# Side-chain replacements in an antibody Fv against a Colwellia OmpR/PhoB-type domain

The target is an OmpR/PhoB-type domain-containing protein from Colwellia.

Target sequence: MLISDKIIIADVEIFPGSREVYCCNRLVTLTGLEFNLLWLLMSDFPQLVTRESIAEHIFKRSLVESNRSINMHISAIRKKLLVNTDKSRIKTFRGEGYVF

Starting Fv, with heavy (HC) and light (LC) chains each numbered sequentially: VH: QITLKESGPTLVKPTQTLTLTCTVSGFDLTFYAVHWIRQPPGKALEWLGVIRTFGNTSYNAAFMSRLTITKDNSKNQVVLTMNNMDPVDTATYYCARASFSYQPLDYWGQGTLVTVSS VL: DIQMTQSPSSLSASVGDRVTITCKASQDIYKSLAWYQQKPGKAPKLLIYDASSRETGVPDRFSGSGYGTDFTFTISSLQPEDIATYFCQQGFYAQWTFGQGTKLEIK

Co-folded model of the target and the binder:
């Protein structure tokens, strides 16, 4: 994989090789787990990613142990991706998961 | 050079479990999803399932009760396991890589014909 | 499941002809449609992704168009090496589906 390889959905670009994210052409600083969670959501676009899948593959723990961490990381990613508006990039399916 | 190669048995008896290995080269399984597709002789392509970068999977609902896809990133291997084989499962089986940015299958293995018969 | 219906199922044309194949999705798949070429005894080869984008190295006589449910694949001037079966494939939903294929032959 080239370091310049990227996934682009709307105004969000993710570069897994360099571990960078841009929203509206501005660099977005994410923690390691926030980055991996965003990468999972974007790579599975347009499909729903279940909370169980996030717990297993991002947090490597049971869903019960991961529930608060999932909520916190999704909230942090949303906040960091917002640009000037109420526009959300991540849709919640309550009790099930998320779609980018 | 990007390559995928399917390997495993070419003849399986009814009720037995099929195990196929896709060995990849020229790309890193930590960054690319790999799909399994089959094609019965003279028939259409049929999607079986995918294993994605984090090890998360999705399966064709028609097969999900007997189908498992796993991988070992360090060995460059993706493994298809399909239980309870039947003569209707006779097909050429392909592994293929999803394009990084747009998802359709940009590189395919040559395929391996698996015959299910007594 | 999303059903992908190709028309026609088979087609015979002369070298130099313009060839058109259609693909209809049973639900809105937006632009998430790919076209593959499969020559006898070989694996499919990706030609078009995102309905209209040509994969690297694919000749410009191959093109695609469409959005939503109705998609068209065109060979502007048929060449002898274009004898193959052509498949469309939707990638919008998790349950990927292929069209049944269109077998193209030269008269």

All structures and effects on binding described here are computational predictions that have not been tested by experiment.

## 1. HC F54M + N56K + F100I

In the starting design, the first reference, HC Phe54 lies against target Asn36, Trp39, Leu40 and Ile58. HC Asn56 hydrogen-bonds to target Asp44, and HC Phe100 covers target Met1, Asp5, Lys6, Ile7 and Pro16.

The variant scores below the reference. The pose shifts, HC Met54 loses target Ile58, and HC Ile100 keeps only Ile7. HC Lys56 gives up the hydrogen bond and approaches target Lys60, so reduced packing and charge repulsion may both contribute.

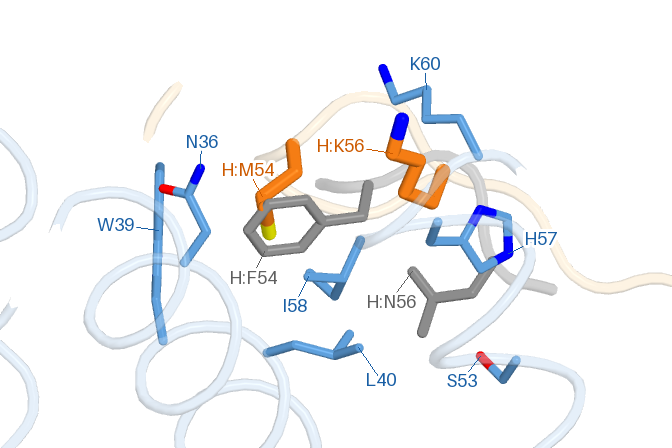
HC F54M + N56K near target Trp39, His57 and Lys60, with old side chains gray, new ones orange and target residues blue. These views use one predicted model apiece and draw its polar contacts as dashes; the text counts only contacts that most of the models share.

## 2. HC Y32L + F54K + LC W96L

Three aromatics are replaced: HC Tyr32, which touches target Met1; HC Phe54, on the helical patch around target Trp39; and LC Trp96, which has no stable partner.

The modelled interface deteriorates sharply, and no reliable pose emerges. Placing a charged lysine on a largely hydrophobic patch is a plausible cause, although its effect is not isolated.

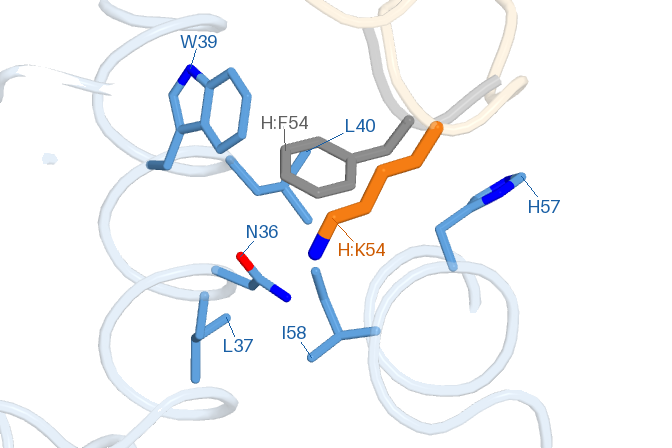
HC F54K, superimposed on the reference pose, beside target Trp39, Leu40 and Ile58.

## 3. HC F31L + LC A94S + W96Y

HC Phe31 in CDR-H1 contacts target Met1, Pro16 and Trp39. In CDR-L3, LC Ala94 meets target Gln47, while LC Trp96 makes no lasting contact.

This combination scores below the reference. HC Leu31 loses target Met1 in a shifted pose, and hydrogen bonds from HC Arg52 to target Gln47 and HC Ser101 to target Lys6 disappear. Leucine may be too small to replace the ring.

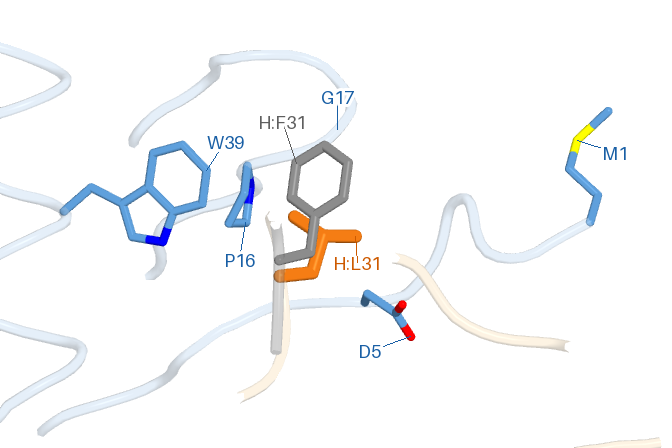
HC F31L with target Met1, Pro16 and Trp39.

## 4. HC T53V + F100L + LC F92W

HC Thr53 only grazes target Ser43, HC Phe100 spans the target's N-terminal segment and Pro16, and LC Phe92 rests on target Pro46.

The modelled interface improves, making this variant the reference. HC Val53 packs against target Trp39, HC Leu100 retains target Asp5, Lys6 and Ile7, and LC Trp92 stays on Pro46. Exchanging a hydroxyl for a methyl beside the target's indole plausibly helps, but the gain belongs to the three replacements together.

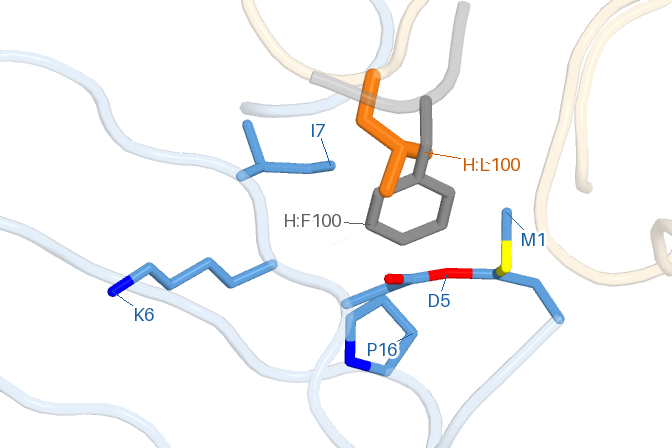
HC F100L with target Met1, Asp5, Lys6, Ile7 and Pro16.

## 5. HC S101W + LC W92I

HC Ser101 hydrogen-bonds to the backbone of target Ile8, and LC Trp92 covers target Pro46.

Replacing both gives a variant that scores far below the reference. The Fv shifts, HC Trp101 lies against target Asp44 and Gln47 instead of bonding to the strand, and LC Ile92 scarcely reaches Pro46. Losing both a polar anchor and ring-on-proline packing probably explains the decline.

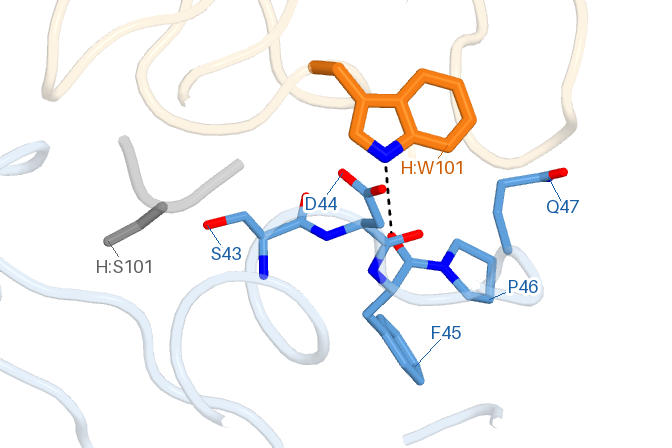
HC S101W near target Asp44 and Gln47, with the reference binder superimposed on the new pose.

## 6. HC Y32E + LC G91R

Charged residues replace HC Tyr32, here hydrogen-bonded to target Asp5, and LC Gly91, at the edge of target Pro46.

A large deterioration of the modelled interface follows. In the altered pose, both new side chains make only marginal contact. Glutamate is probably a poor neighbour for the acidic Asp5, and arginine adds bulk without gaining a partner.

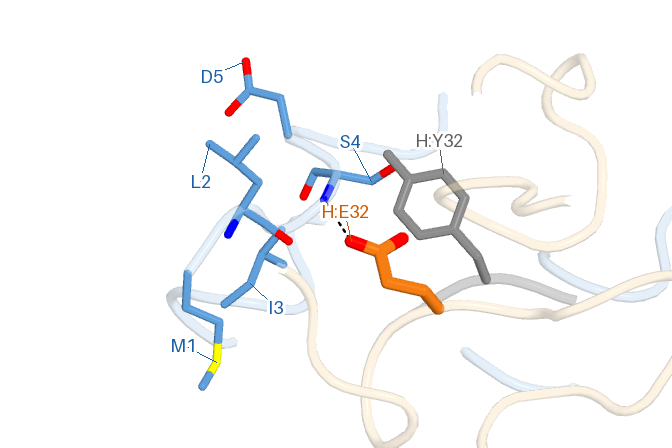
HC Y32E beside target Met1 through Asp5.

## 7. HC D28S + T30I + LC K31N

These replacements are peripheral: HC Thr30 brushes target Trp39, while HC Asp28 and LC Lys31 have no consistent target contact.

The variant scores about level with the reference and is not retained. HC Ile30 remains marginal and the other two positions stay unengaged, which suggests that this rim tolerates change.

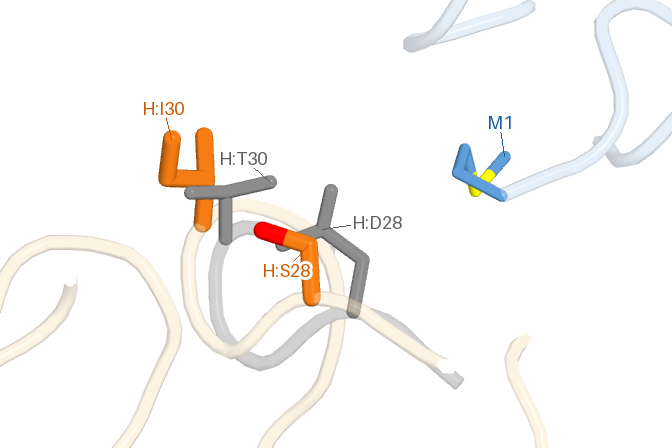
HC D28S + T30I with target Met1.

## 8. HC S101T + LC A94H

Larger side chains replace HC Ser101, bonded to the backbone of target Ile8, and LC Ala94, which touches target Gln47.

The modelled interface deteriorates. HC Thr101 bonds to the backbone of target Lys6 instead, and LC His94 still meets Gln47. Either the changed hydrogen bond or the bulk of histidine could be responsible.

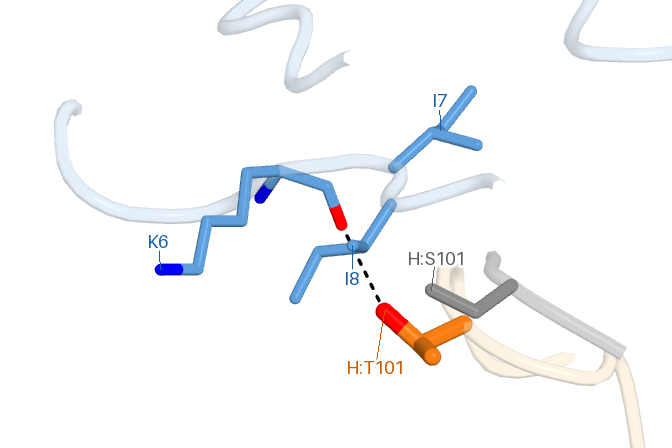
HC S101T alongside target Lys6, Ile7 and Ile8.

## 9. HC V53T + L100Y

HC Val53, on target Trp39, reverts to threonine, and HC Leu100, on target Asp5, Lys6 and Ile7, becomes tyrosine.

The pair scores below the reference. HC Thr53 still contacts Trp39, but the pose moves and HC Tyr100 retains only Ile7. The phenol may fit poorly here, and threonine offers the indole a less hydrophobic surface.

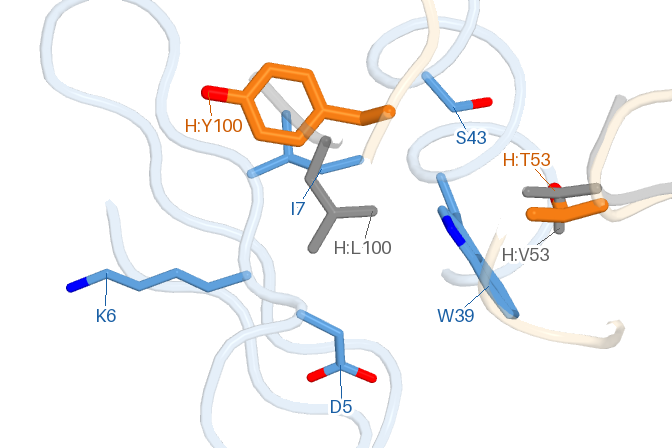
HC V53T + L100Y with target Asp5, Lys6, Ile7 and Trp39.

## 10. HC F27G + F54K

HC Phe27 lightly touches target Met1. HC Phe54 contacts target Asn36, Trp39, Leu40, His57 and Ile58, with a backbone hydrogen bond to His57.

Without these rings, the variant scores far below the reference and cannot be placed with confidence. The parallel with variant 2 points to HC Lys54, although glycine may also loosen CDR-H1.

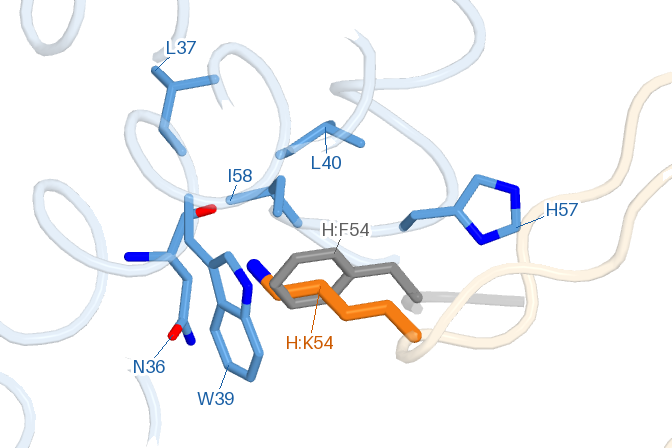
HC F54K, overlaid on the reference pose, with target Asn36, Trp39, Leu40 and His57.

## 11. HC F31I + F54R

HC Phe31 and HC Phe54 both touch target Trp39; the former also reaches target Met1, Pro16 and Gly17, and the latter the surrounding helical patch.

The modelled interface deteriorates markedly. The pose changes, leaving HC Ile31 on target Asp5 and Pro16, and HC Arg54 with only a hydrogen bond to the backbone of target Asn36. That bond apparently cannot compensate for the lost aromatic packing.

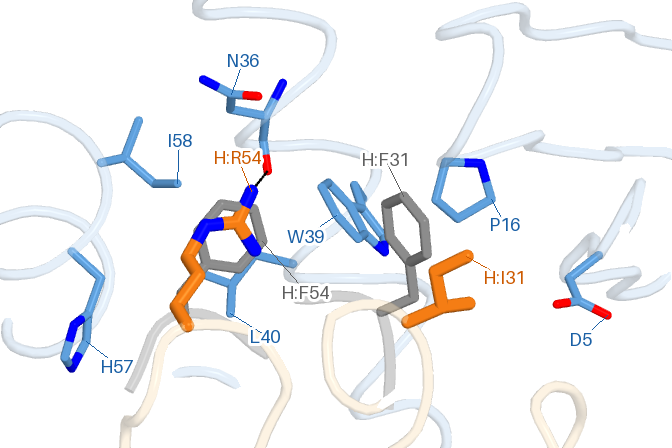
HC F31I + F54R with target Asp5, Pro16, Asn36 and Trp39.

## 12. HC T30I + P104A

HC Thr30 sits at the fringe of target Trp39, and HC Pro104 in CDR-H3 has no persistent target contact.

The variant scores above the reference and succeeds it. Neither new residue gains a contact, although HC Gln103 trades its bond to the backbone of target Phe45 for packing against Pro46. The contacts do not explain the gain. Since HC T30I was part of the neutral variant 7, a change in loop flexibility on removing proline is a tentative explanation.

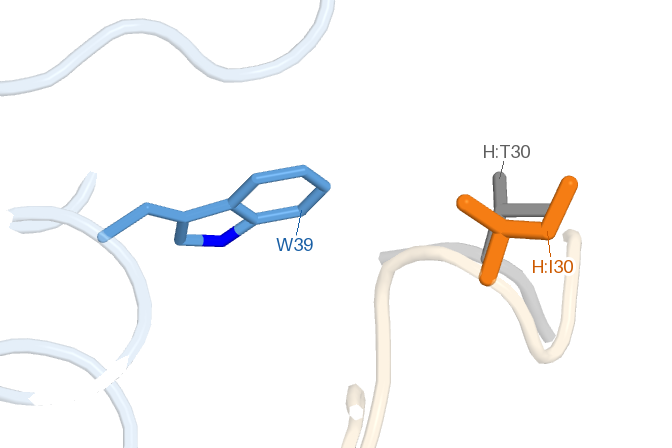
HC T30I beside target Trp39.

## 13. HC A98K + S101T

In CDR-H3, HC Ala98 lacks a regular partner, while HC Ser101 now hydrogen-bonds to the backbones of target Lys6 and Ile8.

The modelled interface improves, and both replacements enter the reference. HC Thr101 keeps both bonds, HC Lys98 just reaches target Ser43, HC Leu100 gains target Met1, and HC Gln103 recovers its bond to target Phe45. The loop may be better seated. Threonine also appeared in the lower-scoring variant 8, so it cannot be credited alone.

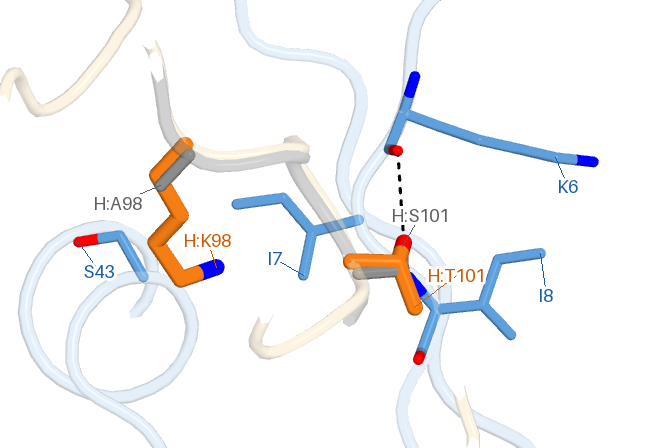
HC A98K + S101T with target Lys6, Ile7, Ile8 and Ser43.

## 14. HC F54A + LC W92T

Small residues replace HC Phe54, on the helical patch, and LC Trp92, which covers target Pro46 and forms a backbone hydrogen bond to Gln47.

The result scores far below the reference, with no dependable pose. Removing large nonpolar surfaces at two separate sites probably leaves too little packing to orient the Fv.

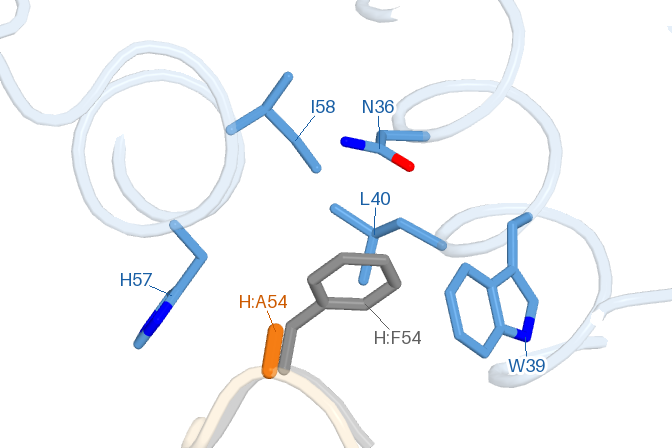
HC F54A, placed on the reference pose, with target Trp39, Leu40 and Ile58.

## 15. HC Y32N + V53Y

HC Tyr32, against target Met1, becomes smaller, while HC Val53, against target Trp39, becomes larger.

The modelled interface deteriorates severely, and the pose is too uncertain to assign contacts. Tyrosine may crowd a space suited to valine, and asparagine may fail to cover Met1.

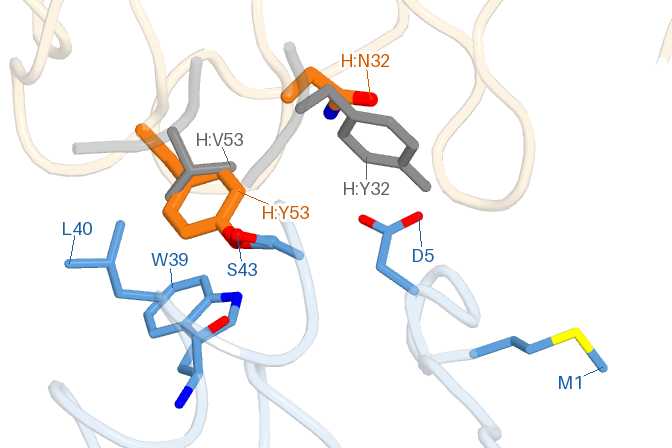
HC Y32N + V53Y with target Met1, Asp5, Trp39 and Ser43.

## 16. HC L100I + LC A94D

HC Leu100 contacts target Met1, Asp5 and Lys6, whereas LC Ala94 now only skims target Gln47.

This variant scores below the reference. HC Ile100 touches target Met1 and Ile7, and neighbouring HC Thr101 loses its bond to target Ile8. Branching close to the backbone may disturb the loop, while LC Asp94 adds charge with no new interaction.

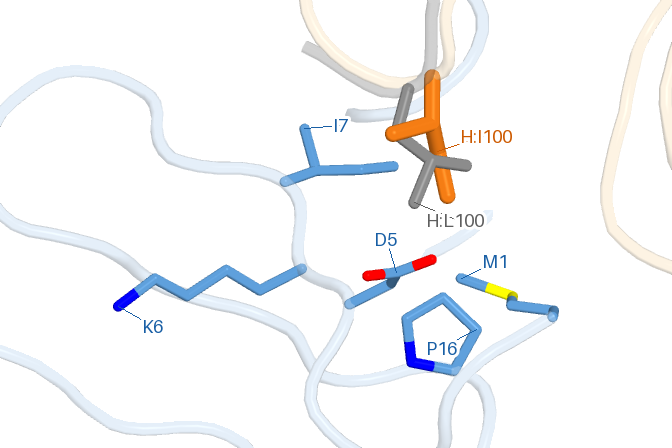
HC L100I with target Met1, Asp5, Lys6 and Ile7.

## 17. HC L100Y + Q103Y

Tyrosines replace HC Leu100, on the target's N-terminal segment, and HC Gln103, which bonds to the backbone of target Phe45 and touches Pro46.

Together they score far below the reference. HC Tyr103 preserves both interactions and HC Tyr100 packs broadly, so their own contacts do not explain the drop. Their bulk may disturb other sites: HC Thr101 loses its bond to target Ile8, and HC Phe54 its packing against target His57.

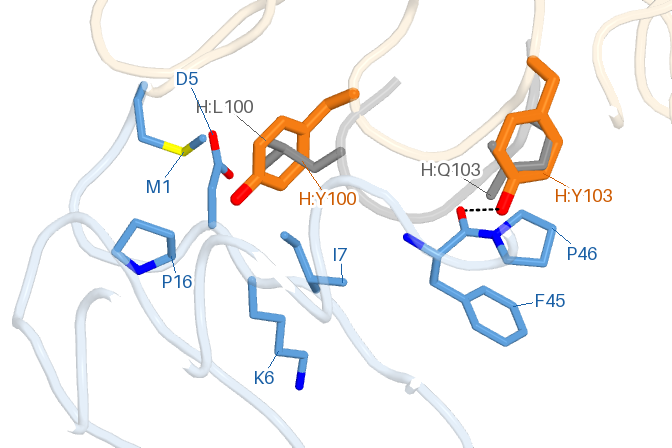
HC L100Y + Q103Y with target Lys6, Ile7, Phe45 and Pro46.

## 18. HC F54Q + L100V

HC Phe54, on the patch around target Trp39, becomes polar, and HC Leu100, on target Met1, Asp5 and Lys6, is shortened.

The modelled interface deteriorates greatly, leaving no well-defined pose. Glutamine probably cannot reproduce the ring's packing, and valine may share the branching problem suggested for isoleucine.

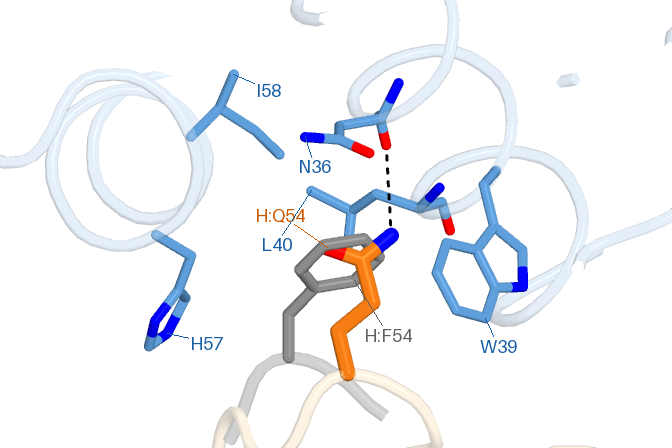
HC F54Q with target Asn36, Trp39, Leu40, His57 and Ile58.

## Final design and predicted preferences of the target

Variant 13 is the best design and scores far above the start. It carries HC T30I + T53V + A98K + F100L + S101T + P104A and LC F92W, accumulated in variants 4, 12 and 13.

Final sequence: VH: QITLKESGPTLVKPTQTLTLTCTVSGFDLIFYAVHWIRQPPGKALEWLGVIRVFGNTSYNAAFMSRLTITKDNSKNQVVLTMNNMDPVDTATYYCARKSLTYQALDYWGQGTLVTVSS VL: DIQMTQSPSSLSASVGDRVTITCKASQDIYKSLAWYQQKPGKAPKLLIYDASSRETGVPDRFSGSGYGTDFTFTISSLQPEDIATYFCQQGWYAQWTFGQGTKLEIK

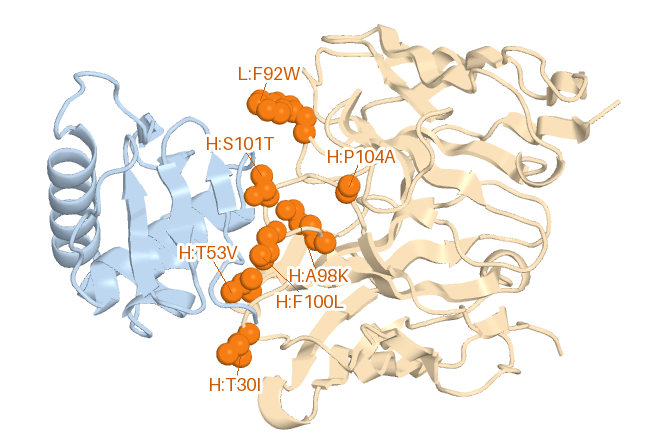
The final complex, with the target pale blue, the binder pale orange and side chains that differ from the start as orange spheres.

The predictions favor hydrophobic coverage around target Trp39: phenylalanine at HC 54 on the helical patch, a compact valine at HC 53, and phenylalanine at HC 31 extending to target Met1 and Pro16. HC Tyr32 also covers Met1, and an aromatic residue at LC 92 suits target Pro46.

Along the target's N-terminal segment, they favor leucine at HC 100 and a small hydroxyl residue, serine or threonine, at HC 101 to bond with the backbones of target Lys6 and Ile8. Polar contacts complete the modelled interface. HC Arg52 forms a salt bridge and HC Asn56 a hydrogen bond with target Asp44, HC Gln103 bonds to the backbone of target Phe45, and the backbones of LC Trp92 and Tyr93 engage target Gln47.

The clearest change to avoid is loss of HC Phe54, since every variant lacking it scores lower, usually by a wide margin. Also disfavored are bulky rings at HC 53, 101 and 103, tyrosine or β-branched residues at HC 100, and nonaromatic residues at HC 31, HC 32 and LC 92. Because every variant combines replacements, these preferences for single positions remain inferences.